Student: The target is an FeS cluster biogenesis domain-containing protein from Bacillales, possibly just one domain of it.

Its sequence is: MNSETYIDFIFARKAADSGFSQEIDSLLAELFPSKRISWYLDEKVSEGADVVIAEIKGMSPFQNEDEAIEFIEQRAGDTFWEYLQGYKIFIYPNKRGCGSCGTH

The starting nanobody is: QVQLVESGGGMVQPGGSLRLSCAASGFELFLSAVSWVRRAPGKGPEWVSTIYGIFGTISYAESVEGRFTISRDNAKNTLYLQMNSLKPEDTALYYCAKAEKKFRHLEFLYWGQGTQVTVSS

Folding the sequences together gives this model.
Amino acid sequence: MNSETYIDFIFARKAADSGFSQEIDSLLAELFPSKRISWYLDEKVSEGADVVIAEIKGMSPFQNEDEAIEFIEQRAGDTFWEYLQGYKIFIYPNKRGCGSCGTH
Amino acid sequence: QVQLVESGGGMVQPGGSLRLSCAASGFELFLSAVSWVRRAPGKGPEWVSTIYGIFGTISYAESVEGRFTISRDNAKNTLYLQMNSLKPEDTALYYCAKAEKKFRHLEFLYWGQGTQVTVSS
């Protein structure tokens, strides 16, 4: 089962010298080991914080948002939740119905 | 170490006002989900209000909306609850709590010792 999958995350930490995008890349690689999911990271600077916007897309077995949430909640570590500031999750299952098919 | 210390409770008459403070240490308030939770005599915990993360998104329980205002001073790492138009049913031990941010719910993993608010004539 393949679903078009779009996930946006906003991450933030207290501003530091460097390395936030690399840290987020590592966190996402641990969270999503599938080769069918990839992401783009956009690093921002905001008052006293390093901010990374992650745009994640690809194909997943998730049938709906609840399945994606459950998967992430079971796999994500404390650092992911510490950094997380916002999210959006869109799952579009492949629903090609066969209106005239009567076979197995 | 995460620590939360509430203060500012006391006794007031109905219709009065109080301002609670919560001094936080060991974490950054402006990146966290932090809440006021209260426990009335003989009752379980009741969520009051939350301020979320870098954007400062605020929510209130229906029972206090319009009367209570949550705020924070990020430079002092301190959370506030301004309570106006107090009612006897607001009598409770008020806690400041740091939540673990989950997608659809908050789990309160760190709590202060609480500050008592008593509303009576």

What is the site like?

Tutor: It spans strands, loops and helices, mixing hydrophobic and charged side chains. Every structure and binding verdict here is computed, not measured. Numbering runs sequentially along each chain, with no antibody scheme.

Student: Consider the binder replacement glycine 53 to alanine, in CDR2. Does it raise, lower, or preserve predicted binding?

Tutor: It lowers it sharply. Gly53 only grazes the target's Gln85, and with alanine the binder cannot be placed reliably. The loop may need glycine's small size or backbone freedom.

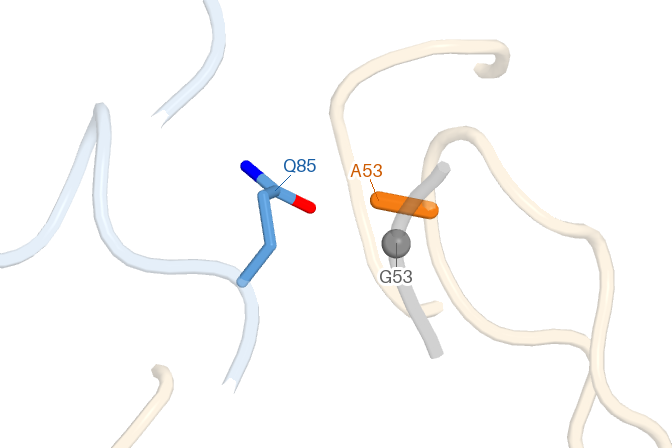
Glycine 53 to alanine near target Gln85, with the old side chain gray, the new one orange and target residues blue. Only one of the repeated predictions is pictured each time, with dashes for its possible hydrogen bonds; some don't hold up in repeat predictions, and the text doesn't count them.

Student: With phenylalanine 30 to tyrosine in CDR1 and glutamate 100 to aspartate in CDR3, would the design lose grip?

Tutor: No, its predicted grip stays about the same. Phe30 rests on target Ala49, while Tyr30 only brushes that area, and binder Leu31 loses target Ala12. Asp100, like Glu100, puts a negative charge near target Asp78. The start remains the working design.

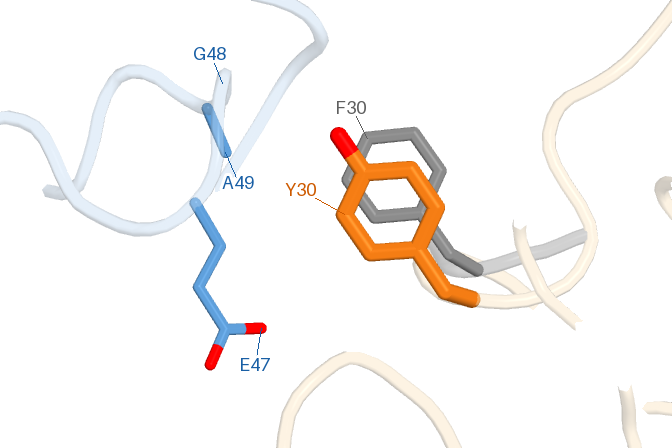
Phenylalanine 30 to tyrosine near target Glu47, Gly48 and Ala49.

Student: Judge phenylalanine 30 to glutamine, leucine 31 to histidine and, in CDR3, lysine 101 to isoleucine: does binding drop?

Tutor: Yes, predicted binding drops steeply, and no dependable complex emerges. Besides Phe30, the design gives up Leu31, which lies against target Ala12, Arg13 and Lys14, and Lys101, which hydrogen-bonds to the target backbone at Glu82 and Leu84. No single replacement can be blamed.

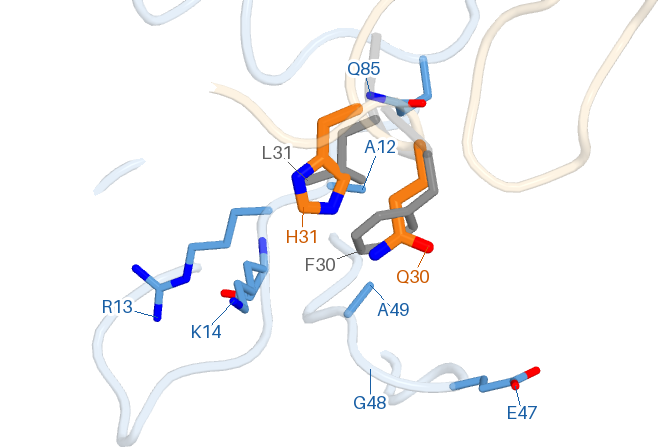
Leucine 31 to histidine and phenylalanine 30 to glutamine, overlaid on the earlier pose near target Ala12, Arg13, Lys14 and Ala49.

Student: Tell me whether phenylalanine 103 to lysine, in CDR3, leaves binding better or worse.

Tutor: Far worse, by prediction. Phe103 nestles among the target's Phe9, Ile69, Ile72, Glu73, Trp81, Leu84 and Tyr87. The lysine design has no trustworthy placement, probably because this mostly hydrophobic pocket suits a ring and makes burying a charge costly.

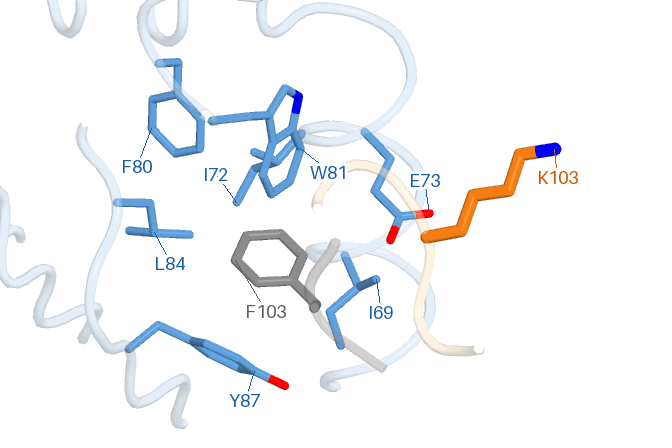
Phenylalanine 103 to lysine, overlaid on the earlier pose among target Ile69, Ile72, Trp81, Leu84 and Tyr87.

Student: Is it a worse binder after glutamate 28 to tyrosine, in CDR1, and lysine 101 to tyrosine?

Tutor: Yes, it is expected to bind much worse, and its position is uncertain. Tyrosine cannot reproduce Glu28's salt bridge to target Lys14, and may not manage Lys101's hydrogen bonds to the target backbone. Either loss could matter.

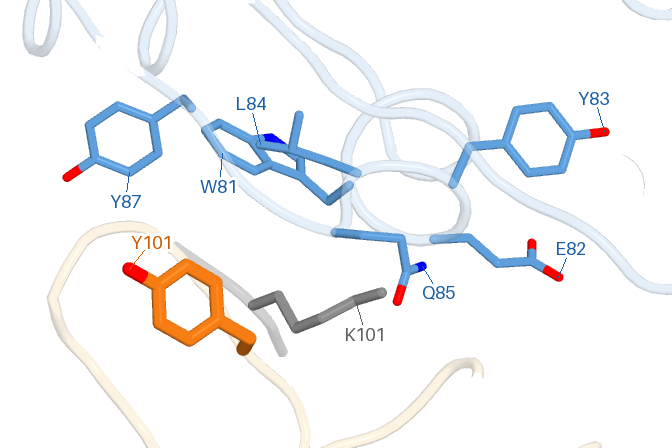
Lysine 101 to tyrosine near target Trp81, Glu82 and Leu84.

Student: Consider arginine 104 to isoleucine, in CDR3. Does it raise, lower, or preserve binding?

Tutor: It lowers predicted binding. Arg104 forms salt bridges with target Glu65 and Asp66 and leans on Ile69, whereas isoleucine merely skims target Glu73. This acidic patch seems to favor a long, positive side chain.

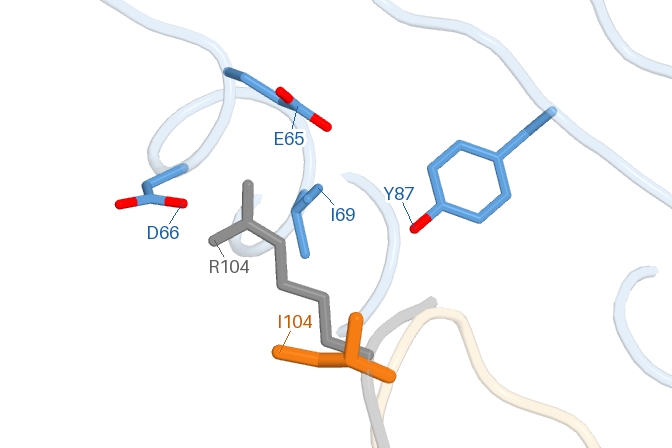
Arginine 104 to isoleucine near target Glu65, Asp66 and Ile69.

Student: With lysine 102 to valine, in the same loop, would the binder lose grip?

Tutor: Yes, its modelled grip loosens greatly, leaving no reliable pose. Lys102 lies against target Trp81. Its long carbon chain probably covers that ring in a way that short, branched valine cannot.

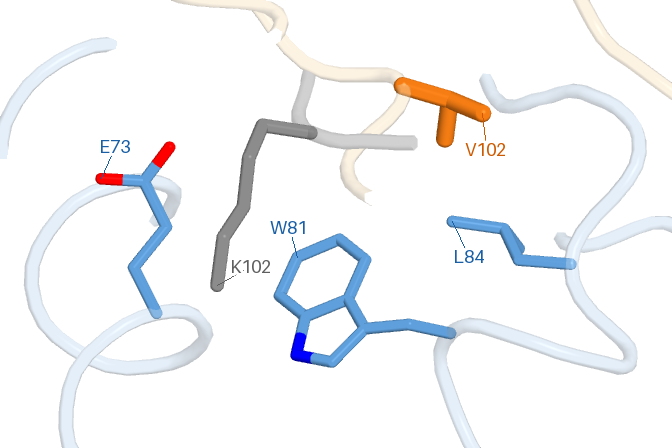
Lysine 102 to valine near target Glu73, Trp81 and Leu84.

Student: Judge glutamate 28 to aspartate with, in CDR2, isoleucine 54 to leucine and phenylalanine 55 to asparagine: does binding drop?

Tutor: Yes, predicted binding drops. In the working design, Glu28 pairs with target Lys14, Ile54 meets target Gln85, and Phe55 covers target Ile10. Shorter reach, altered branching or the lost ring might each hurt, but the new contacts are too uncertain to tell.

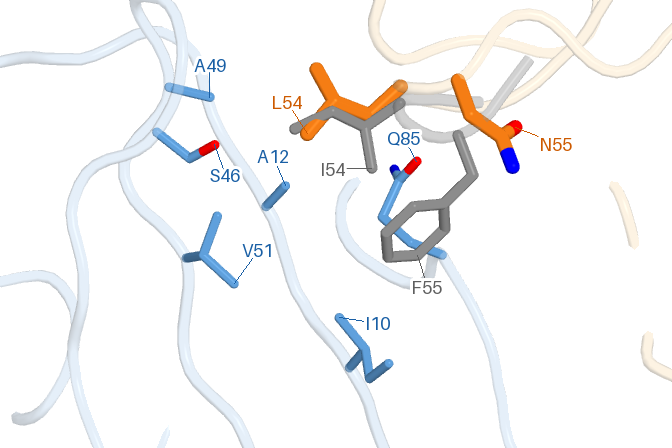
Isoleucine 54 to leucine and phenylalanine 55 to asparagine near target Ile10, Ala12 and Gln85.

Student: Tell me whether phenylalanine 30 to leucine binds better or worse than the working design.

Tutor: Much worse in the prediction, with no convincing complex. Tyrosine is tolerated here in an earlier design, so a flat aromatic ring beside target Ala49 may matter more than hydrophobicity alone.

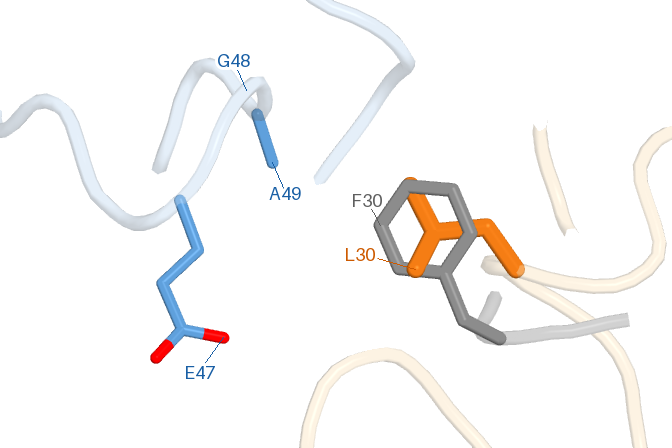
Phenylalanine 30 to leucine near target Glu47, Gly48 and Ala49.

Student: Is it a worse binder after glutamate 28 to arginine, phenylalanine 55 to tyrosine and lysine 102 to arginine?

Tutor: Yes, it is predicted to bind far worse, without a clear pose. Arg28 would face target Lys14 with a like charge, a plausible cause, though the other replacements could disturb packing against target Ile10 and Trp81.

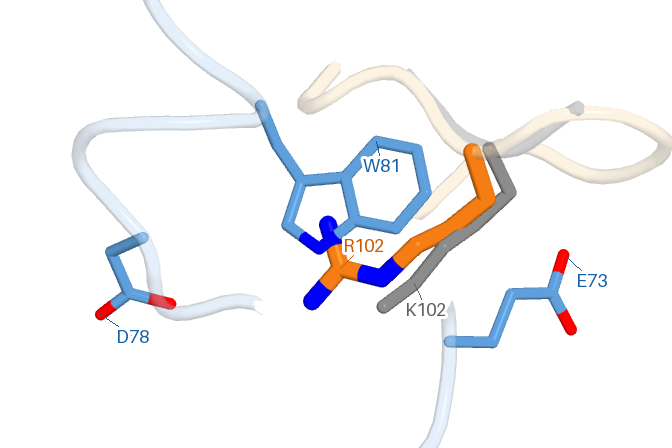
Lysine 102 to arginine near target Glu73, Asp78 and Trp81.

Student: Consider leucine 31 to arginine. Does binding rise, fall, or hold?

Tutor: Computed binding falls sharply, and the placement becomes unreliable. Leu31 fits against target Ala12, Arg13 and Lys14, with a backbone hydrogen bond to target Gln85. Arginine likely brings unwelcome length and charge to an already positive strand.

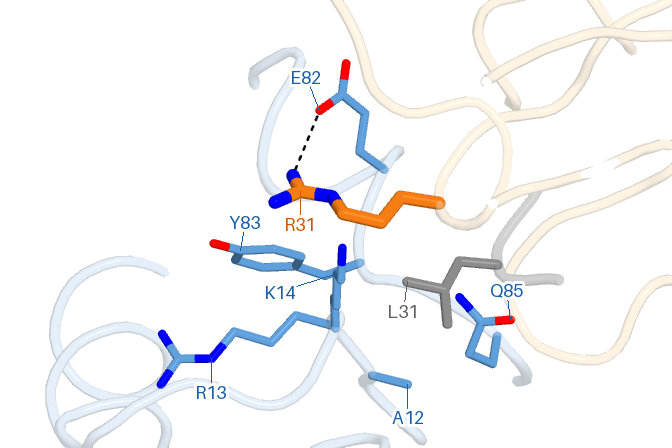
Leucine 31 to arginine near target Ala12, Arg13, Lys14 and Gln85.

Student: With glutamate 107 to isoleucine, in CDR3, would the binder lose grip?

Tutor: No, its predicted grip tightens, and this becomes the working design. Neither residue touches the target steadily, so the effect looks indirect. Binder Glu100 now rests on target Trp81, while binder Lys101 loses its hydrogen bond to target Leu84. Perhaps the loop settles differently.

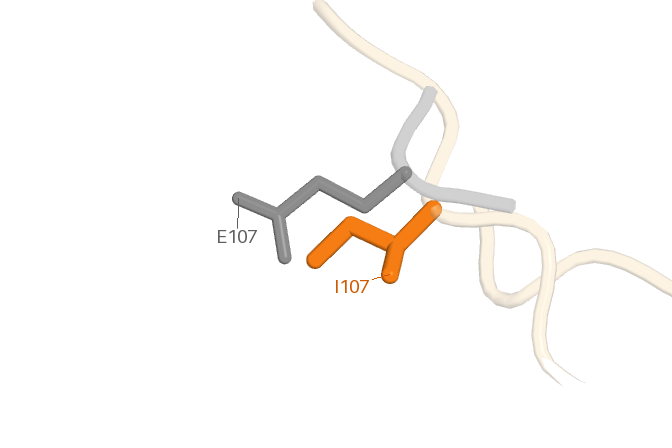
Glutamate 107 to isoleucine, with no target residue close enough to draw.

Student: Judge tyrosine 52 to arginine, in CDR2: does binding drop?

Tutor: Yes, predicted binding drops. In the working design, Tyr52 presses against target Gln85 and hydrogen-bonds to the backbone of target Leu84. Arginine makes no lasting contact, and although binder Lys101 regains its bond to Leu84, that apparently does not compensate.

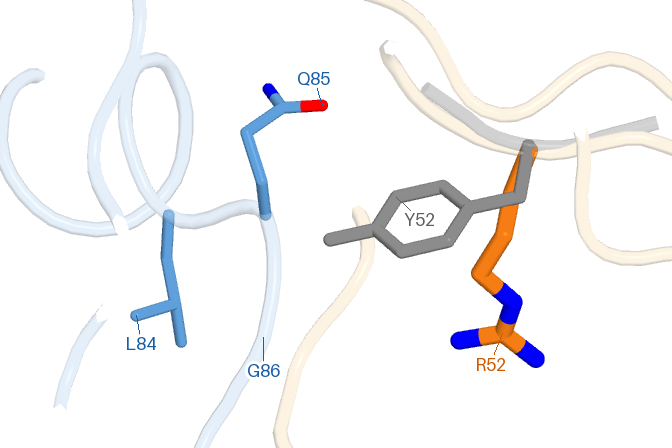
Tyrosine 52 to arginine near target Leu84, Gln85 and Gly86.

Student: Tell me whether glutamate 100 to arginine with histidine 105 to arginine, both in CDR3, leaves binding better or worse.

Tutor: Better, by prediction, and both join the working design. Position 100 trades a like charge near target Asp78 for a salt bridge, keeping its contact with Trp81. His105 hardly reaches target Glu73, whereas Arg105 forms a salt bridge with it. Matching this acidic surface probably helps, though the two contributions cannot be separated.

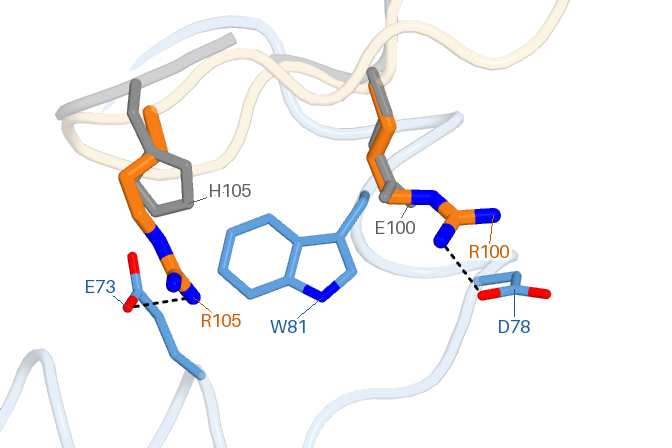
Glutamate 100 to arginine and histidine 105 to arginine near target Glu73, Asp78 and Trp81.

Student: Is it a worse binder after tyrosine 52 to phenylalanine, glycine 56 to alanine and lysine 101 to glutamine?

Tutor: No, it is predicted to bind better, and all three carry forward. Phe52 keeps target Gln85 but loses the hydrogen bond to Leu84. Position 56, in CDR2, has no steady contact either way, and Gln101 just brushes target Trp81, as Lys101 does by this stage. Binder Ile54 gains target Ala12, while Phe103 loses a backbone hydrogen bond to target Tyr87 and Arg104 leaves target Ile69. These contacts do not readily explain the gain.

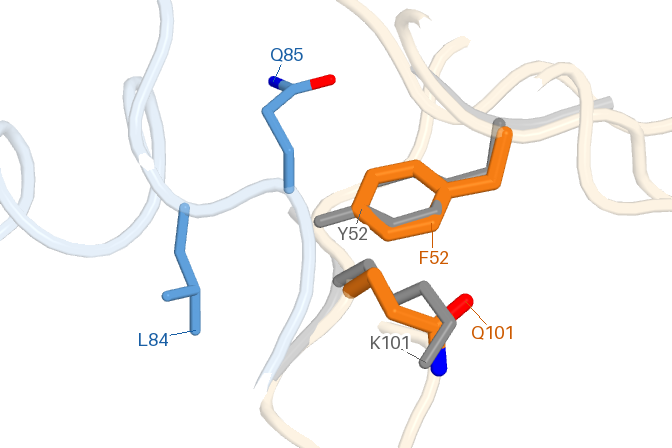
Tyrosine 52 to phenylalanine and lysine 101 to glutamine near target Leu84 and Gln85.

Student: Consider leucine 29 to valine, in CDR1, with phenylalanine 52 to tyrosine. Does that raise, lower, or preserve binding?

Tutor: It roughly preserves predicted binding, so the working design stands. Neither residue at 29 holds a target contact. Tyr52 restores the hydrogen bond to target Leu84 without evident benefit, suggesting that the ring matters more than its hydroxyl.

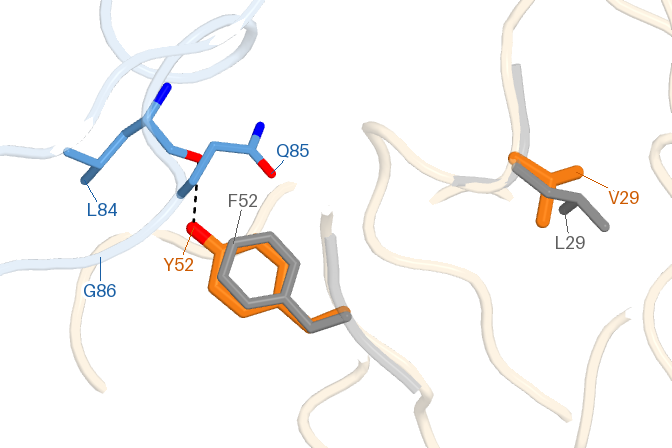
Phenylalanine 52 to tyrosine and leucine 29 to valine, shown with target Leu84, Gln85 and Gly86.

Student: Which design is best overall?

Tutor: The one carrying Phe52, Ala56, Arg100, Gln101, Arg105 and Ile107, which is predicted to bind far better than the start. In its confidently modelled interface, binder Lys98 and Arg100 also form salt bridges with target Glu82.

Its sequence is: QVQLVESGGGMVQPGGSLRLSCAASGFELFLSAVSWVRRAPGKGPEWVSTIFGIFATISYAESVEGRFTISRDNAKNTLYLQMNSLKPEDTALYYCAKARQKFRRLIFLYWGQGTQVTVSS

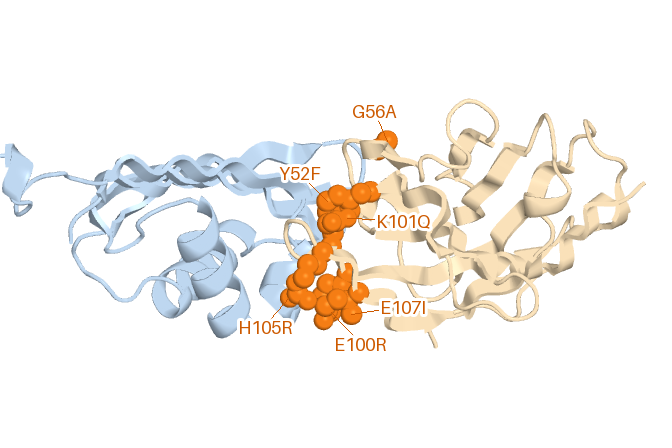
The final complex, with the target pale blue, the binder pale orange and side chains that differ from the start as orange spheres.

Student: What does this target want from a binder?

Tutor: The predictions favor Phe103 in the hydrophobic pocket and long Lys102 against target Trp81. Around them they favor positive side chains facing the target's acids: Arg104 at Glu65 and Asp66 and, judged only as a pair, Arg100 at Asp78 and Arg105 at Glu73. Elsewhere on the binder, they favor aromatic rings at 30 and 52, leucine at 31, glycine at 53, and isoleucine over glutamate at 107. Glu28, Ile54 and Phe55 look worth keeping, though they change only in combinations. The predictions argue against positive charges at 31, 52 or 103, against leucine at 30 or alanine at 53, and against short, branched side chains at 102 or 104.